The target is a Roadblock/LAMTOR2 domain-containing protein.

Target sequence: MVEGKPAQIVEVLRQLKQENPDVEALSVVSLDGLPIASLLPPDAEEDRVAAMSAAILALGERALDELKKGTLEQAYVKGEFGYVITTGIKNLAALMVVTNREAKLGMVMLTIKKGVEELSKLI

Starting antibody Fv, with VH and VL each numbered sequentially: VH: QVQLVQSGAEVKKPGASVKVSCKAFGYNFLKYALHWVRQAPGQGLEWVGWIHPKLEFTRYAQKFQGRVTMTRDTSISTAYMELSRLRSDDTAVYYCARTDYRLDGRGFAYWGQGTMVTVSS VL: DIQMTQSPSSVSASVGDRVTIACQASQSIDNFLNWYQQRPGKAPQLLIYKASNLLSGVPSRFSGSGSGTDFTLTINSLQPEDFATYYCQQGFKSLLTFGGGTKLEIK

The predicted pose of the binder on its target:
Amino acid sequence: MVEGKPAQIVEVLRQLKQENPDVEALSVVSLDGLPIASLLPPDAEEDRVAAMSAAILALGERALDELKKGTLEQAYVKGEFGYVITTGIKNLAALMVVTNREAKLGMVMLTIKKGVEELSKLI
Amino acid sequence: QVQLVQSGAEVKKPGASVKVSCKAFGYNFLKYALHWVRQAPGQGLEWVGWIHPKLEFTRYAQKFQGRVTMTRDTSISTAYMELSRLRSDDTAVYYCARTDYRLDGRGFAYWGQGTMVTVSS
Amino acid sequence: DIQMTQSPSSVSASVGDRVTIACQASQSIDNFLNWYQQRPGKAPQLLIYKASNLLSGVPSRFSGSGSGTDFTLTINSLQPEDFATYYCQQGFKSLLTFGGGTKLEIK
């Protein structure tokens, strides 16, 4: 079967995780909630992660449309044990990053910026 | 506004291949996956798989692994589904379909008109 | 793969009746359940997404309910144009599956 560039995308994700140990999971998803590539812990389901990421983005886009705040760039969800940050890639896909609570958001945002730049070359 | 227009009916012999096309209008073809769903005469709906047009990433239902290939031509906003080693039970209407991300839940909001593929000796 | 089971496979009813169609998933799909209407010779049309949300333009006599594994489509005052086949479909996994369909016949 033809799978496009998922192996190259997974390698980008692996390098990002290596560079920031507070990053626990990464996923690249289509805007319509399909999994493209991921680096997830064993107890996570790739299809659910993709669906949840797309739902977060869709709700964020609706909120921004209603409040006239422009195109969605990023959605940020802070939880008791960490963060889930979903960032658009060229309005074609999204990068989801899951971190622990100790993550320094400045470093996470740099990791995300690097990831989006590298993934943009592949998409 | 979103419109999916499929190629015309096909008659094939067992053992042959068929390639059905689906041309997209009214949206950015590169942003969303196109799915294929078939329906044998008098039968229910059966999901075949999807292709993401930009990434060329595909997923196929287990039943079709090894016989189906999904491709696209981005210059004409067209997706293709090719089914090989055709059998009489591949006789069906083949639909392309697309979700609407704003509805979420992976429901098919947009459908092509269908392409009848008849496999007979 | 998630198996979707619809019941009944067919039902006959009169105009004005209330009709209920059931759909059961082989495992929890949260509320990622979609309903379609298909008239003879036509492509399916999405009626309800995520178990209970009606698409714009769908008559209010249609409703959906359920979560987890058990879902219901209800038509509260059957009209002649509602003669069709109805399908459920799970969107929880990206390997999508449909129910076997329920043919609604008007007496």

All structures and binding outcomes here are computed predictions, not experimental measurements.

Step 1 makes the mutation VH L55T in CDR-H2, where Leu55 rests against target Ile36 and Ile123. The result is a far poorer predicted binder than its parent, the starting design. No reliable pose emerges, so the new contacts are unknown, but threonine is probably too short and polar to cover two isoleucines.

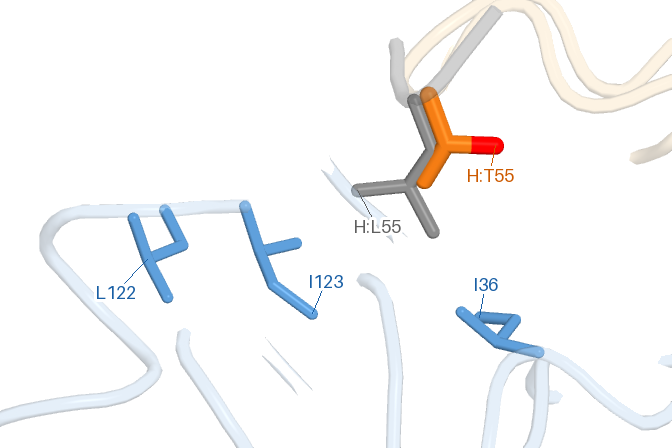
VH L55T beside target Ile36, Leu122 and Ile123, with the old side chain in gray, the new one in orange and target residues in blue. Throughout, dashed lines are the polar contacts of just the one model drawn; the discussion ignores those that don't recur across predictions.

Step 2 tries VH D104E in CDR-H3, where Asp104 only grazes target Ala55. Predicted binding is about the same, and the parent stays. The longer glutamate settles against Ala55, but an acidic side chain presumably gains little from meeting a methyl group.

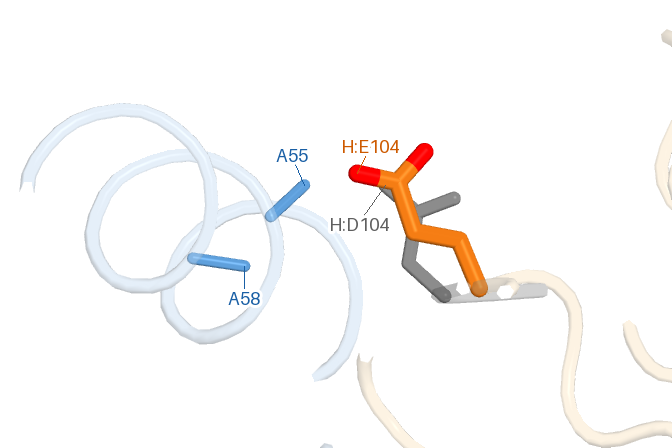
VH D104E with target Ala55 and Ala58.

Step 3, VH L55Y, puts an aromatic ring in place of the leucine that meets target Ile36 and Ile123. This variant is a far poorer predicted binder and is dropped. Its pose is too uncertain to read. Since both a smaller and a larger polar replacement fare badly, the site may prefer a medium-sized aliphatic group.

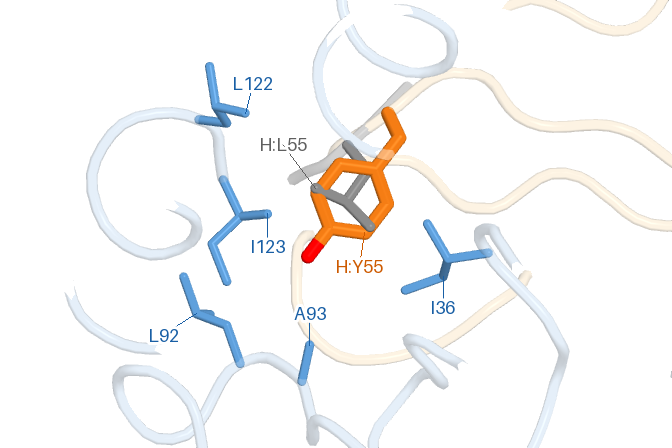
VH L55Y with target Ile36, Leu92, Ala93, Leu122 and Ile123.

Step 4 introduces VH T58A at a CDR-H2 position with no consistent target contact. The variant is neither a better nor a poorer predicted binder, so Thr58 remains. Alanine makes no lasting contact either, which suggests that this side chain contributes little to recognition.

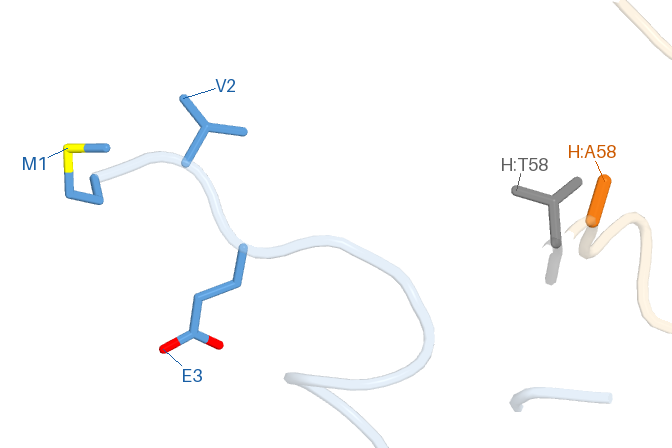
VH T58A with target Met1, Val2 and Glu3.

Step 5 moves to CDR-H1 with VH K31T. Lys31 lightly brushes target Leu31, Asn91 and Leu92. The mutation gives a far poorer predicted binder and is discarded. Threonine makes similarly faint contacts, with target Asp32, Asn91 and Leu92, and this small shift does not explain so large a loss.

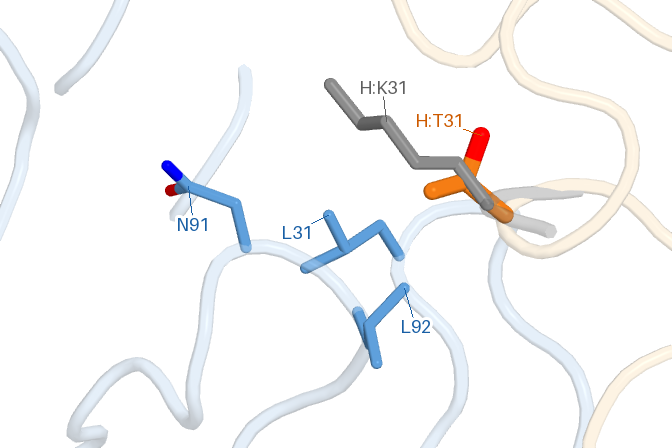
VH K31T with target Leu31, Asn91 and Leu92.

Step 6, VH L55I, exchanges the leucine lying against target Ile36 and Ile123 for its isomer. The variant is a poorer predicted binder, and leucine stays. Isoleucine reaches both partners, and VH Arg59 gains a salt bridge to target Asp47, so the contacts alone do not account for the decline. Branching nearer the backbone may fit less comfortably in this parent.

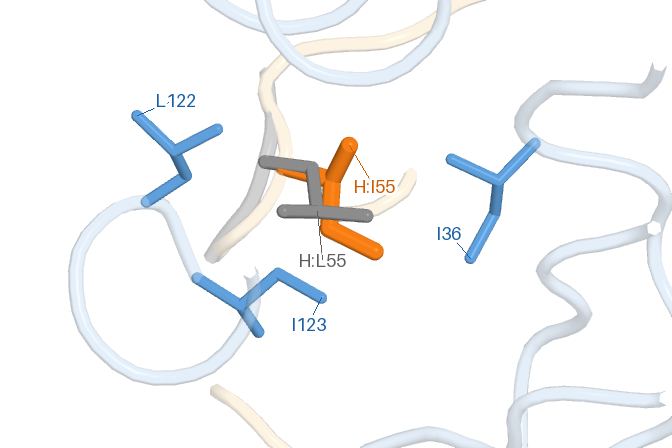
VH L55I with target Ile36, Leu122 and Ile123.

Step 7 tries VL F92L in CDR-L3, where Phe92 lies against target Arg48. This is a better predicted binder and becomes the parent. Leucine keeps the Arg48 contact, perhaps fitting the arginine's hydrocarbon stem more easily than a rigid ring does. The salt bridge from VH Arg59 to target Asp47 also appears, although step 6 shows that it does not guarantee a gain.

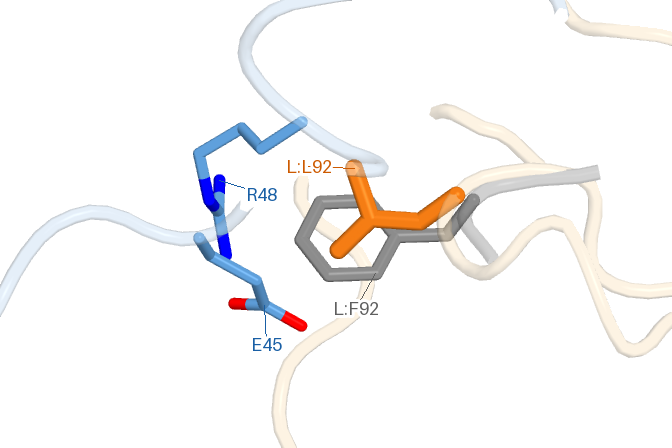
VL F92L with target Glu45 and Arg48.

Step 8 makes VH L30T in CDR-H1, at a leucine that just reaches target Leu92. Predicted binding is essentially unchanged, and the mutation is not kept. Threonine has the same marginal contact, while the bridge from VH Arg59 to target Asp47 disappears. Neither that bridge nor the leucine seems to matter much.

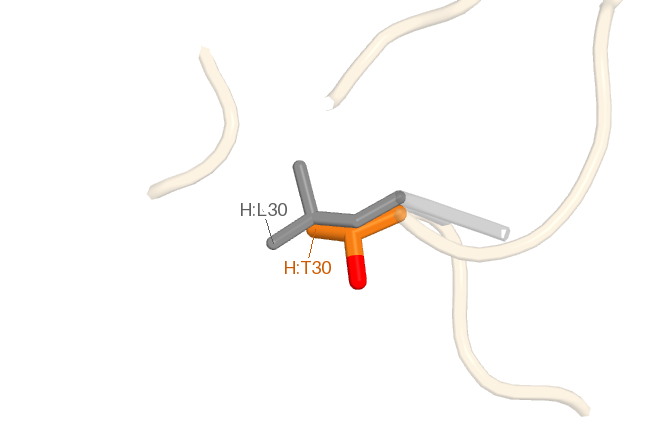
VH L30T, with no target residue near enough to be drawn.

Step 9 introduces VH A33M in CDR-H1, where the backbone of Ala33 hydrogen-bonds to target Asp32. A far poorer predicted binder results, so alanine is retained. Methionine presses against target Ser30 and Leu34, and new contacts form elsewhere, including a hydrogen bond from VH Thr99 to target Asp32. However, the backbone bond is lost, as is the packing of VH Tyr32 against target Asp32 and of VH Arg106 against target Ala51. The added bulk probably shifts the antibody out of a more favorable seating.

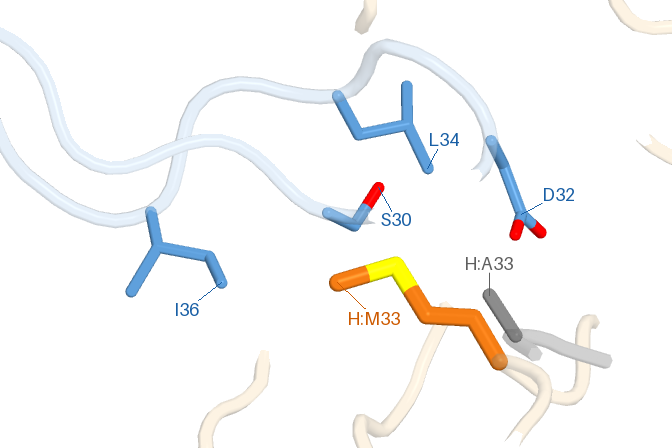
VH A33M with target Ser30, Asp32, Leu34 and Ile36.

Step 10, VH H52I, replaces a CDR-H2 histidine that skims target Ser30, Asp32 and Leu92. The variant is a better predicted binder, and the mutation joins VL F92L in the parent. Isoleucine nestles against target Leu34 and Ile36, while VH Lys54 gains contact with target Ile123 and VH Arg59 loses its salt bridge. The likely benefit is that a loosely placed polar ring gives way to an aliphatic group matching a hydrophobic surface.

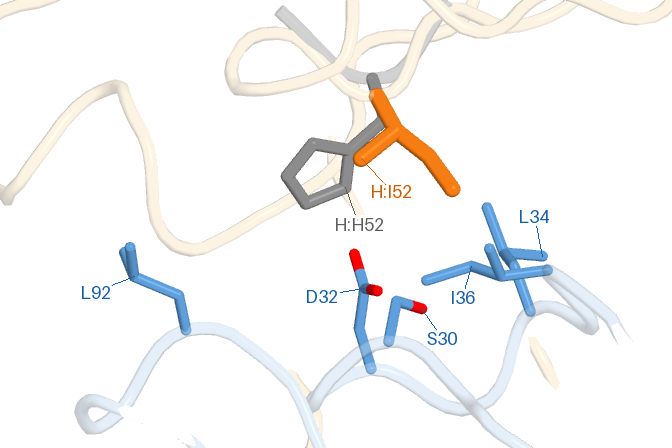
VH H52I with target Ser30, Asp32, Leu34, Ile36 and Leu92.

Step 11 makes VH Y32D in CDR-H1, where the tyrosine leans on target Asp32. This yields a far poorer predicted binder, which is set aside. The new aspartate brings its negative charge close to that of target Asp32. Repulsion and lost packing apparently outweigh several added contacts, among them a salt bridge from VH Arg102 to target Asp65.

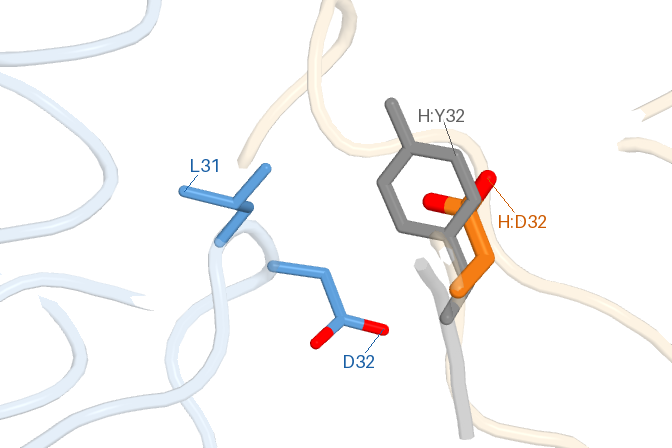
VH Y32D with target Leu31 and Asp32.

Step 12 tries VH F57L in CDR-H2, where Phe57 contacts target Pro6 and Ile36. The design is a better predicted binder and takes over as parent. Leucine retains only the Ile36 contact, so the gain is not explained by additional partners. A smaller side chain may sit more easily beside VH Ile52 and Leu55, which converge on the same target residue.

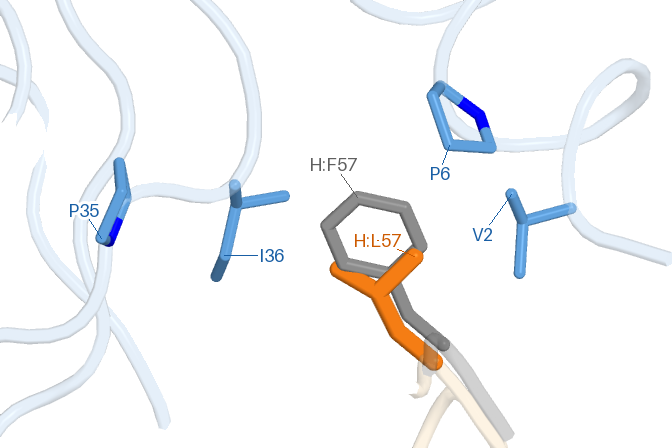
VH F57L with target Val2, Pro6, Pro35 and Ile36.

Step 13, VH K31D, reverses the charge of the lysine at the fringe of target Leu31, Asn91 and Leu92. The variant is a poorer predicted binder, and the parent stands. Aspartate still grazes target Asn91 and Leu92. Both replacements tried here remove length and positive charge, and either property could matter, but the sparse contacts do not reveal why lysine is preferred.

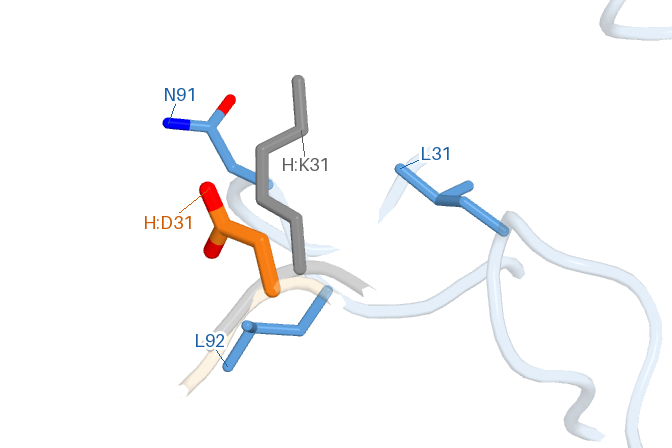
VH K31D with target Leu31, Asn91 and Leu92.

Step 14 introduces VL F32W in CDR-L1, where Phe32 covers target Ala51. The two designs are comparable predicted binders, so phenylalanine stays. Tryptophan covers the same alanine, suggesting that this helical surface has room for a larger ring but offers it nothing more.

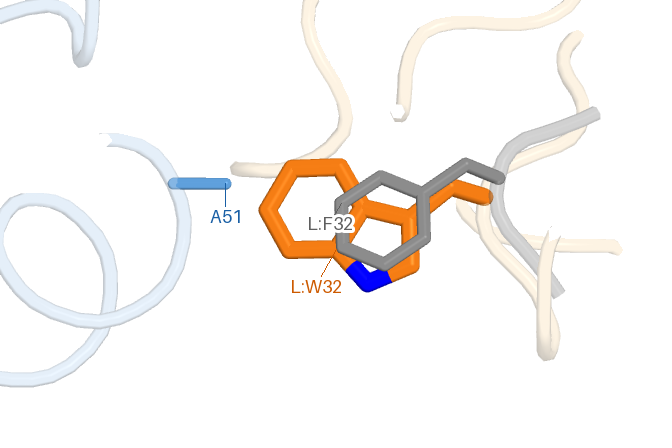
VL F32W with target Ala51.

Step 15 applies VH L55I to the current parent, in which Leu55 sits against target Ile36 but no longer against Ile123. Predicted binding is about level, and leucine is retained. Isoleucine preserves the Ile36 contact. The same mutation was unfavorable in step 6, so the intervening changes, possibly those at nearby VH positions 52 and 57, seem to have eased the demands on shape here.

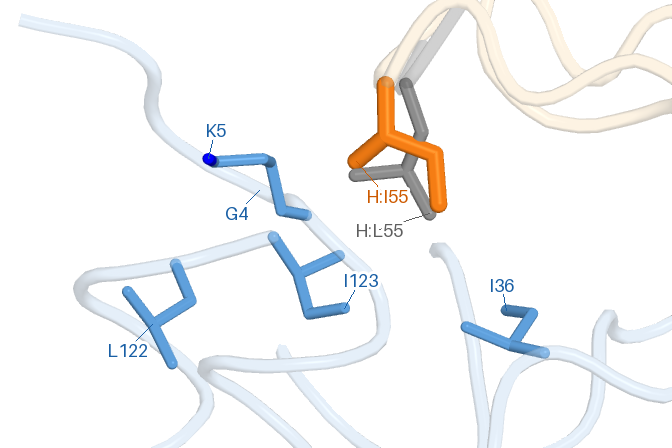
VH L55I with target Gly4, Lys5, Ile36, Leu122 and Ile123.

Step 16 makes VH W50M in CDR-H2, where Trp50 rests on target Leu34. The outcome is a poorer predicted binder, and the mutation is not carried forward. Methionine still meets Leu34, and VH Lys31 draws closer to target Leu31, but VH Ile52 loses its packing against target Ile36. The broad, rigid indole may help hold neighboring side chains in place.

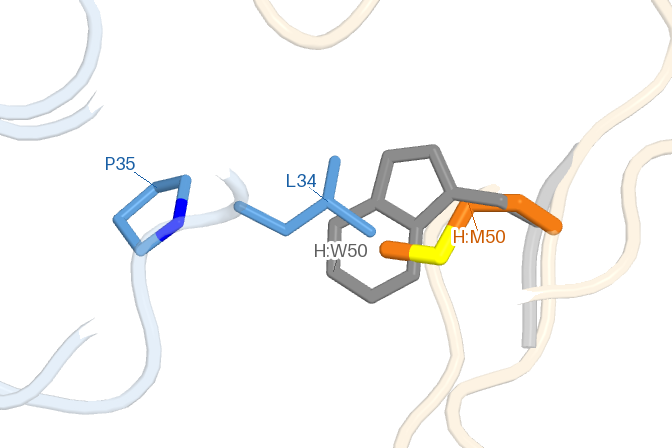
VH W50M with target Leu34 and Pro35.

Step 17, VH I52D, replaces the isoleucine that spans target Leu34 and Ile36. This variant is a poorer predicted binder, leaving the parent unchanged. Aspartate keeps only a glancing contact with Ile36. Elsewhere, VH Lys54 escapes the like charge of target Lys90 and hydrogen-bonds to the backbone of target Leu92, and VH Arg102 pairs with target Asp65. These polar gains apparently cannot replace the hydrophobic packing, in agreement with step 10.

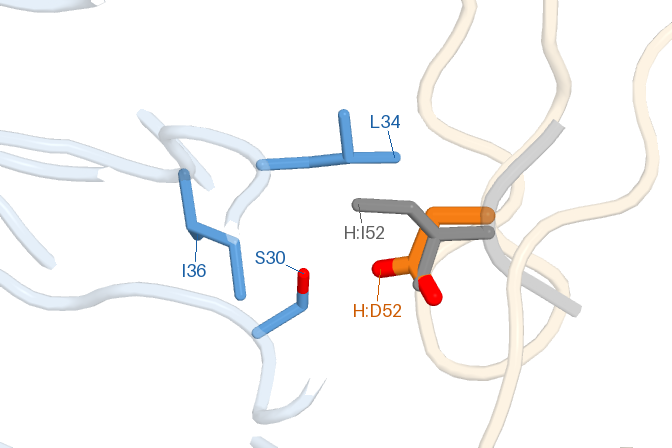
VH I52D with target Ser30, Leu34 and Ile36.

The best design is the parent established in step 12, carrying VH H52I/F57L and VL F92L. It is a far better predicted binder than the starting antibody, and its interface is modelled with confidence.

Final sequence: VH: QVQLVQSGAEVKKPGASVKVSCKAFGYNFLKYALHWVRQAPGQGLEWVGWIIPKLELTRYAQKFQGRVTMTRDTSISTAYMELSRLRSDDTAVYYCARTDYRLDGRGFAYWGQGTMVTVSS VL: DIQMTQSPSSVSASVGDRVTIACQASQSIDNFLNWYQQRPGKAPQLLIYKASNLLSGVPSRFSGSGSGTDFTLTINSLQPEDFATYYCQQGLKSLLTFGGGTKLEIK

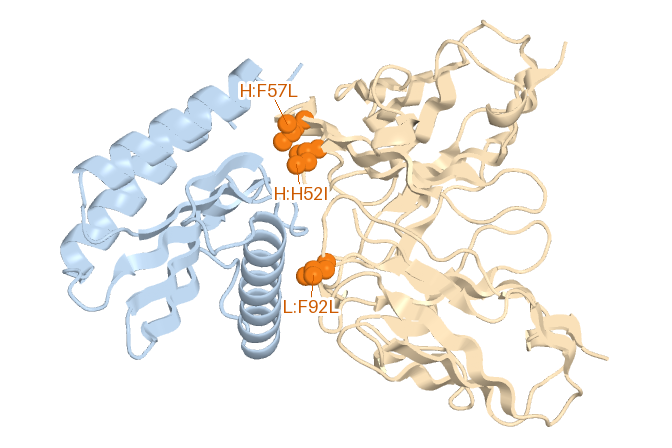
The whole final complex, with the target in pale blue, the binder in pale orange and the side chains of VH H52I/F57L and VL F92L as orange spheres.

The predictions favor a binder that covers target Leu34 and Ile36 with well-fitted hydrophobic side chains from CDR-H2: tryptophan at VH position 50 and medium-sized aliphatic residues at 52, 55 and 57. Beside this patch, they favor tyrosine at VH 32 and a small alanine at VH 33, whose backbone bonds to target Asp32. Lysine is preferred at VH 31, for reasons the contacts leave open.

Along the target's helical surface, the predictions favor leucine over phenylalanine at VL 92, against Arg48, and accept either phenylalanine or tryptophan at VL 32, over Ala51. Polar contacts complete the modelled interface, although no step tests them directly. VL Asp30 and Lys93 form salt bridges with target Arg48 and Glu45, respectively, while VL Ser94 and VH Arg106 hydrogen-bond to target Asp47.

The changes to avoid, by these predictions, are acidic residues at VH 31, 32 or 52, threonine at VH 31 or 55, tyrosine at VH 55, and methionine at VH 33 or 50. Extra salt bridges or hydrogen bonds elsewhere are not expected to make up for disturbing the hydrophobic patch or the fit around target Asp32.